# A minibinder against a hemerythrin HHE domain

The surface covered by this binder is a largely helical patch, bordered by loops, on a hemerythrin HHE cation binding domain-containing protein from Actinomycetes. It mixes nonpolar side chains with basic ones. All structures and outcomes here are computed: effects on binding are judged from predicted complexes, without measurement.

Target sequence: MTGTNVPTRRDANVEADTDAALLAIRAHHAALDHDLGNRVADVLAVVGQRHSPAGVPAIVGDTLTAWRALLTFLLDELLPHAAAEERTLYPAAAEDPHTAALVQAMVDEHRTLTELVGELKNVTDPLALATTATAVRILFTIHVHKENEYLLPALHRSGTDIAALLSSTHRLLTGGQHNDNPGDHRDEH

Starting binder, 63 residues: MSPIEEFVELTRRVYRERYGEDLEIDEEDLEELVRLYKMVLGLGEDPSPEELDEAINVYFDRL

Structure prediction before any mutation:
């Protein structure tokens, strides 16, 4: 290592920026997990009503609404987050021997998530809707747990500039105001 | 016409009646309408006019 590792005010600022970035990433993951959980719960609730002897047209509308709300969240929020990670956080982890194998497995999980979303777009059966939605829910929960508890701490211990990676991720997710995704927004609302 | 084409034409007619203009349907709109119709069939094989109206309302909510 060629470094002048002299403690300075700049070093204290870097540590504070890193702690803030880790908190922000965990908070964003929690928000995604919460929103996903709500959309999946709505799908499961309406599918559970498919054997009701009454209100068939209203059940159809409720099912289609819940299905579309879940798809919209997945396409406009969850998958873009995964793509941004693959352009920012994951390349940094791939360069570090301590995290390279883990991040490759997590890229594979992003591929599986994308495939499940594709399946969800094409379901024509309420049971398939419920089971595919549940698979997405569980996969994301496991995936985020690995990021929060294994990947991010390992990158932090290796000295990776997580604040810089978060800034890059944020630019990808918010710098697309003119990328023609109307009604997607994300950012604060 | 096929049943899917009939559903698309029904959607155009309902839009015209409700909003007074012709519905523009691009390729993504058509894919969405096909998905909605197929799910309606999965929920009940012989959909009633009321069930089709629910699917049309869901489609309109995205517009």

Initially, the binder's second helix lays L36, M39 and L43 across a stretch that includes target V60, L64, W67 and P126, while its third helix reaches target P57 and R68. Each mutant is compared with its parent sequence, the best design up to that point.

## 1. E45Y and R62K

Together, E45Y and R62K appear to impair predicted binding. Loop residue E45 has no lasting target contact, and R62, in the third helix, lies against the similarly charged target R68. Lysine keeps that charge, yet no reliable complex emerges. The contacts offer no explanation, and the parent stays.

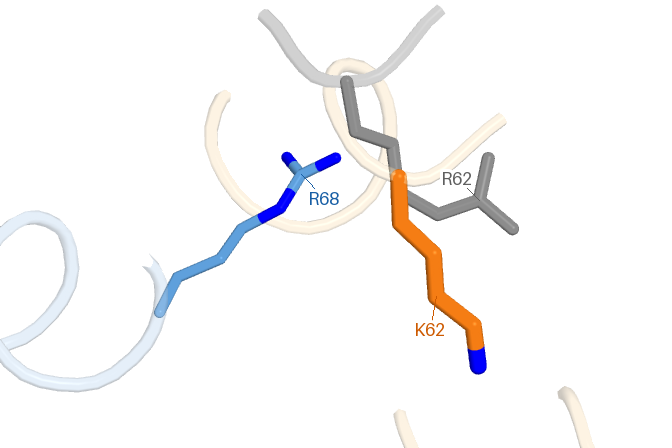
R62K near target R68, with the old side chain gray, the new one orange and target residues blue. Each close-up shows one of several predicted models, with close polar atoms joined by dashes; the text counts only contacts that most of the models share.

## 2. D29S, R35L and G42A

This mutant outperforms its parent in predicted binding. All three sites are in the second helix. R35 sits beside target K121, whereas L35, in a shifted pose, meets target L64, W67 and V123. Trading charge repulsion for nonpolar contact plausibly helps, though it is not tested alone. Position 29 stays off the interface, and A42 only grazes the target. All three mutations carry forward.

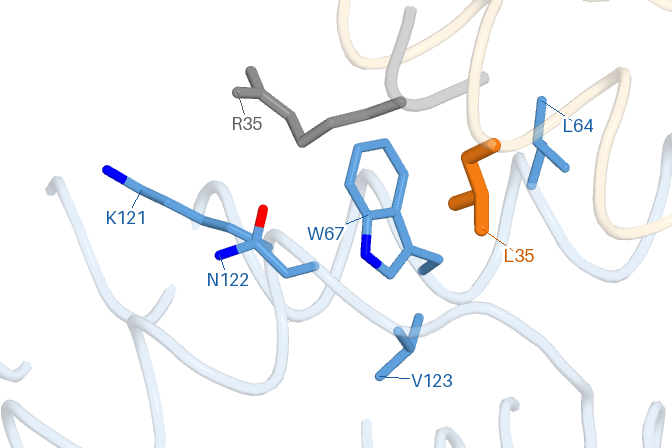
R35L with target L64, W67, K121 and V123.

## 3. E32D, L35E and V58L

Carrying E32D, L35E and V58L, the binder is predicted to bind far worse, and no credible pose is found. Aspartate shortens the side chain that pairs with target R68, glutamate brings charge to the nonpolar contacts of L35, and leucine adds bulk beside target P57. Any could be responsible, and none is kept.

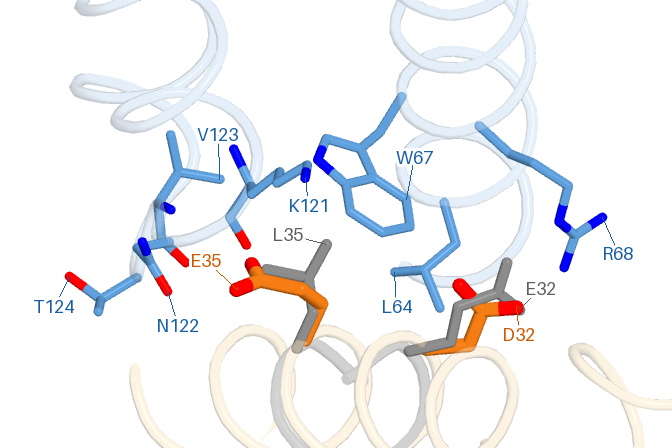
L35E and E32D superposed on the parent complex near target L64, W67 and R68.

## 4. M39E, V40D and L63E

For M39E, V40D and L63E, the computed verdict is much weaker binding, with docking left uncertain. Binder M39 reaches target V60, P126 and L129, and V40 also touches V60, while the binder's terminal L63 is peripheral. Burying carboxylates in such nonpolar surroundings is probably costly. The parent is retained.

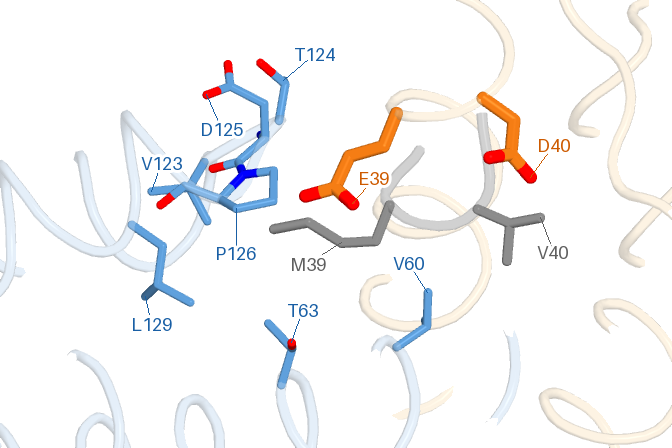
M39E and V40D superposed on the parent complex near target V60, P126 and L129.

## 5. E32I and A55E

When E32I and A55E are modeled, the complex is greatly destabilized and its geometry unresolved. Isoleucine replaces a long, polar side chain beside target W67 and R68. In the third helix, glutamate may be too large or polar for the place alanine occupies against target P57. Both are discarded.

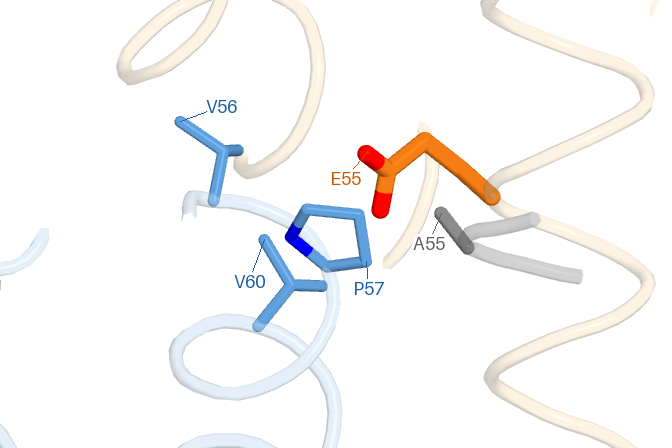
A55E near target V56, P57 and V60.

## 6. E32Q and L43G

E32Q with L43G appears to improve predicted binding. Q32 keeps the contact with target W67 but loses the salt bridge to R68. Binder L43 rests on target R50, V56 and P126, whereas glycine merely brushes the region around R50. The pose shifts, bringing binder E31 and V34 onto target T124. Removing bulk may permit this reseating, although the mutations are not separated. This becomes the parent.

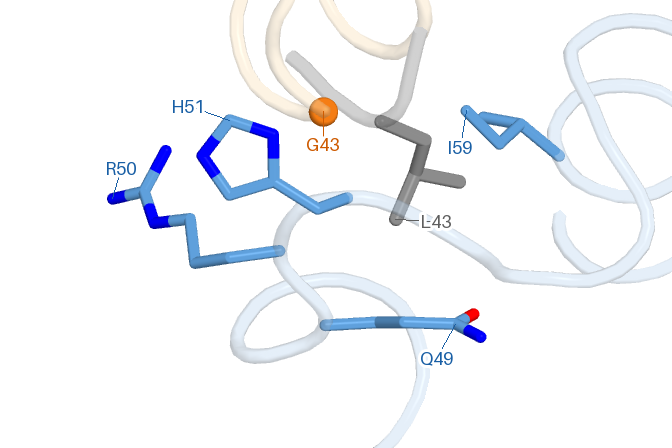
L43G near target Q49, R50 and I59, with the two binders superposed.

## 7. L35R

The L35R mutant falls far short of its parent in predicted binding and has no dependable pose. Binder L35 now lies against target T124, D125, P126 and L129. As the only change, the return to arginine shows that leucine is preferred in this background, probably because a long, charged side chain fits that partly nonpolar site poorly. Leucine stays.

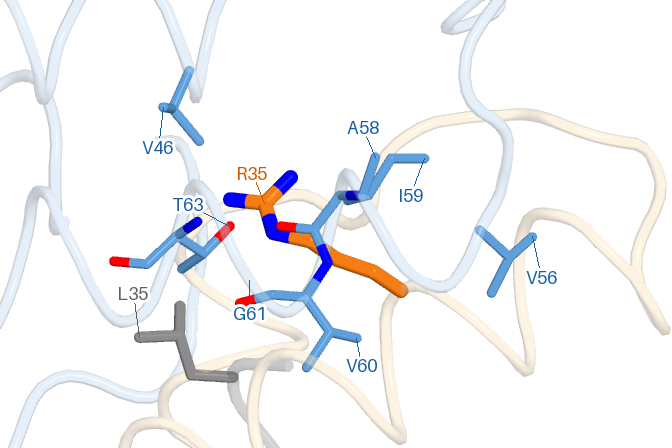
L35R superposed on the parent complex, with target V56, I59, V60 and T63.

## 8. Q32Y, L35K and E54F

With Q32Y, L35K and E54F, the binder is expected to bind much worse, and it cannot be placed reliably. Aromatic rings replace flexible polar side chains beside target W67 and P57. Lysine repeats the positive charge at position 35, making it a likely but unproven culprit. The parent stands.

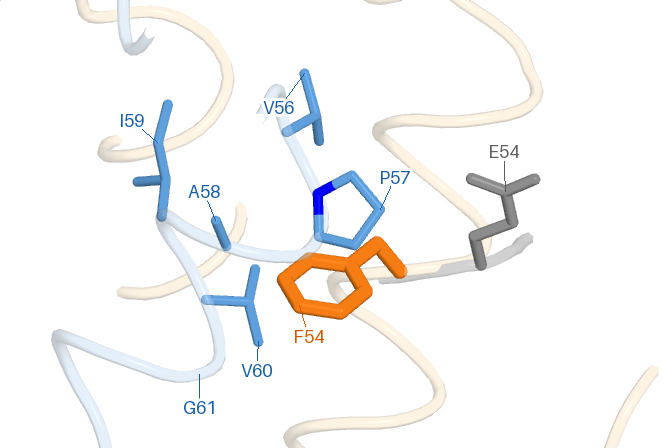
E54F superposed on the parent complex near target V56, P57 and V60.

## 9. G43Y, E51F and A55V

The prediction for G43Y, E51F and A55V is sharply weakened binding, without a trustworthy complex. Every side chain grows: at position 43 near the target's R50 loop, at 51 against target V56, and at 55 against target V60. Crowding may outweigh the added nonpolar surface. All are dropped.

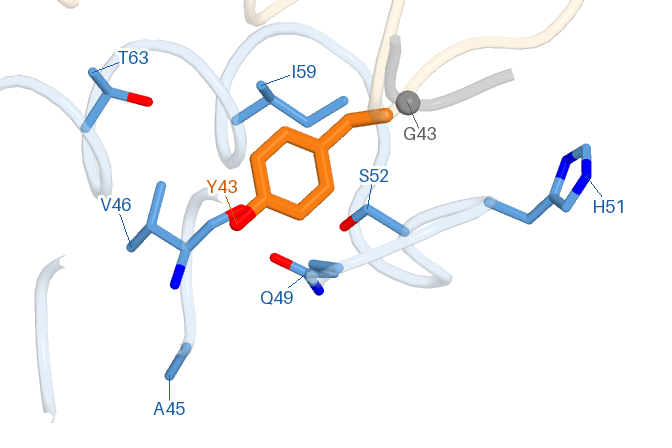
G43Y superposed on the parent complex near target Q49, H51 and I59.

## 10. E51L, A55K and R62Q

Modeling E51L, A55K and R62Q strongly destabilizes the complex, leaving no settled arrangement. Binder R62 now hydrogen-bonds to target T65 and the G61 backbone, which the shorter glutamine may not reach. Lysine also puts bulk and charge beside target V60, and leucine changes the contact with V56. The parent remains.

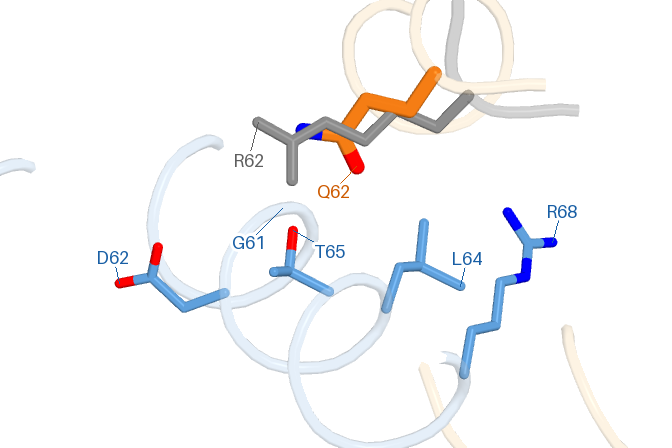
R62Q superposed on the parent complex near target G61, T65 and R68.

## 11. L35F and A55Y

L35F and A55Y together appear to impair predicted binding severely, yielding no convincing pose. Rings replace leucine against target P126 and L129, and alanine against target V60. Both sites keep hydrophobic character, so size or shape is the likelier problem. Neither mutation is adopted.

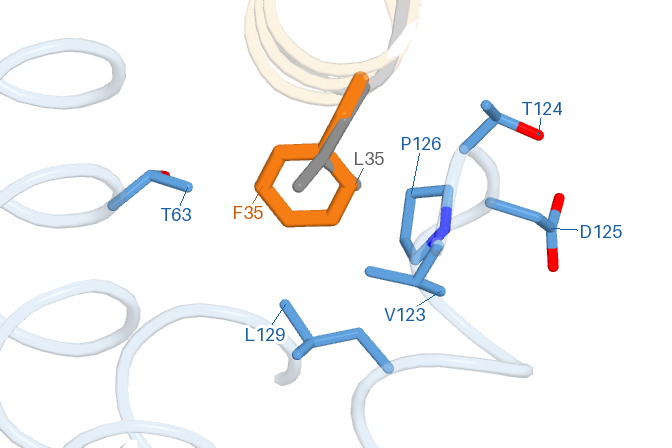
L35F superposed on the parent complex near target T124, P126 and L129.

## 12. D53E

The D53E mutant surpasses its parent in computed binding. Neither side chain at this third-helix position touches the target consistently, so contacts do not explain the gain. Glutamate suits helices better than aspartate and may steady the binder. D53E is kept.

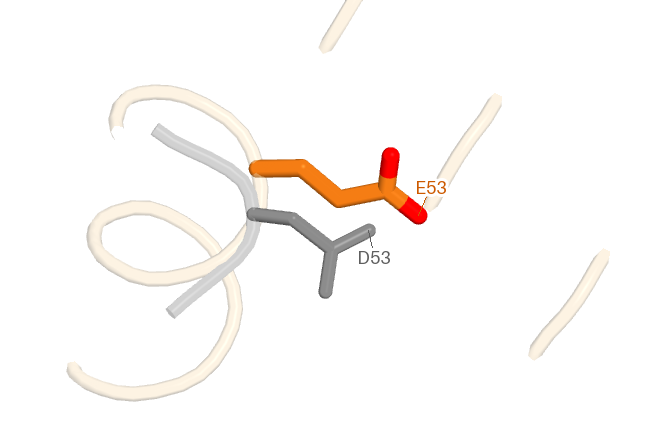
D53E, with no target residue close enough to be drawn.

## 13. Q32N, E51K and R62F

Bearing Q32N, E51K and R62F, the binder is predicted to bind far worse, with its placement uncertain. Asparagine shortens the reach toward target W67, and lysine reverses the charge beside target V56. Phenylalanine cannot supply the side-chain hydrogen bonds of R62 near target G61 and T65. The parent is unchanged.

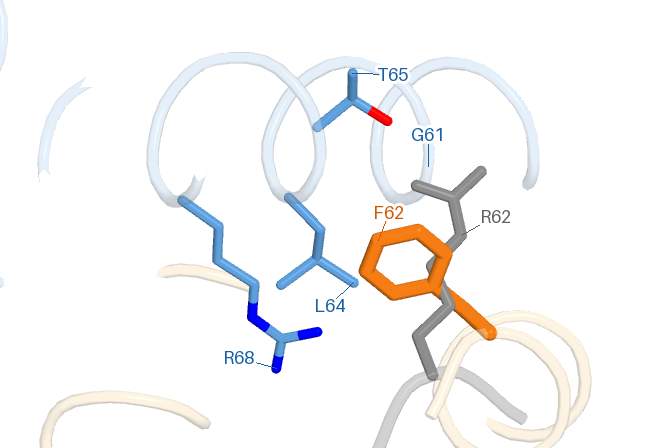
R62F superposed on the parent complex near target G61, L64 and T65.

## 14. L36F and V58M

For L36F and V58M, modeling indicates a large loss of binding and gives no reliable pose. Second-helix L36 fits against target V60, T63 and L64, and third-helix V58 against target P57 and V60. Larger replacements may overfill this shared surface. Both are rejected.

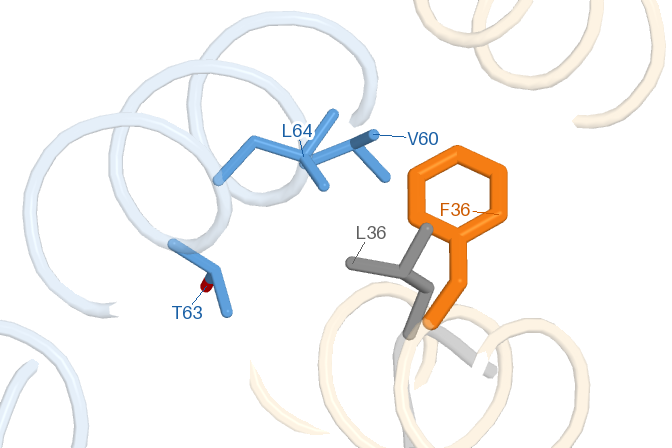
L36F superposed on the parent complex near target V60, T63 and L64.

## 15. L36Y, E45L and Y59F

When L36Y, E45L and Y59F are modeled, the complex is much less stable and its structure doubtful. Position 36 again receives a ring, suggesting crowding. However, E45L also alters the contact with target V56 and I59, and binder Y59 loses its hydroxyl beside target L64. None carries forward.

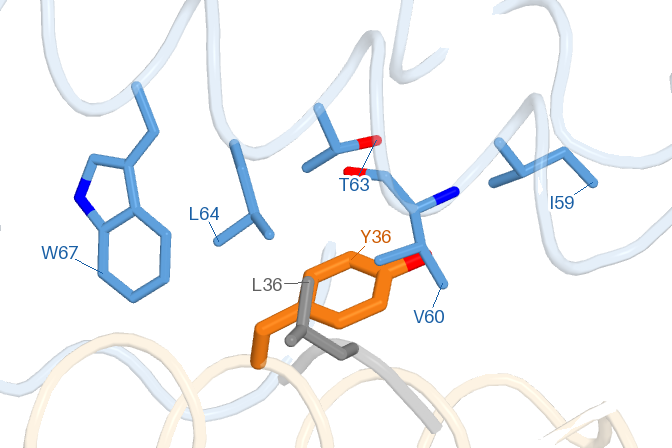
L36Y near target V60, T63, L64 and W67.

## 16. D26S, Q32E and E45Y

D26S, Q32E and E45Y appear to improve predicted binding. E32 restores the salt bridge to target R68 while still touching W67. Y45 keeps the contacts with target V56 and I59 and adds a hydrogen bond to the R50 backbone. Loop position 26 stays off the interface. Both new polar interactions may contribute, and all three mutations are kept. E45Y also featured in the weaker first mutant, so its value may depend on the pose or the accompanying mutations.

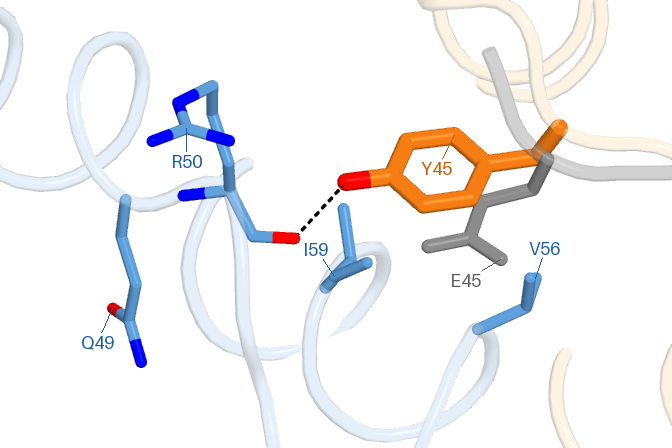
E45Y near target R50, V56 and I59, with the two binders superposed.

## The resulting design

Mutant 16 is the best overall, with a confidently modeled interface and far better predicted binding than the start. It carries D26S, D29S, R35L, G42A, L43G, E45Y and D53E.

Final binder: MSPIEEFVELTRRVYRERYGEDLEISEESLEELVLLYKMVLAGGYDPSPEELEEAINVYFDRL

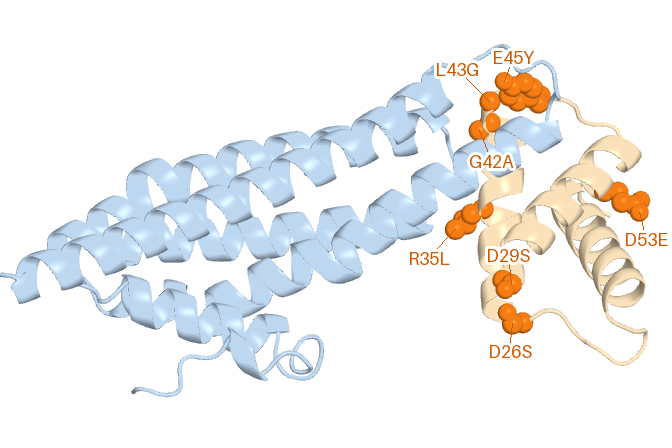
The final complex, with the target pale blue, the binder pale orange and side chains that differ from the start as orange spheres.

## What this target wants

The predictions favor a nonpolar, non-aromatic center on the binder's second helix. L35 and L36 meet target W67, V40 meets V56, and M39 stretches from W67 to L129 while making a backbone hydrogen bond with T124. Small residues are favored at 43, near the target's R50 loop, and at 55, against target P57 and V60.

Around this center, the models favor long side chains that can hydrogen-bond: glutamate or glutamine at 32 beside target W67, with glutamate also pairing with R68; tyrosine at 45 reaching the target R50 backbone; and arginine at 62 reaching target T65. Away from the interface, glutamate is preferred to aspartate at 53.

The predictions disfavor charge at 35, 39 and 40, rings at 35 and 36, and anything larger than alanine at 55. Only L35R and D53E are tested singly, so the other preferences remain inferences from combined mutations.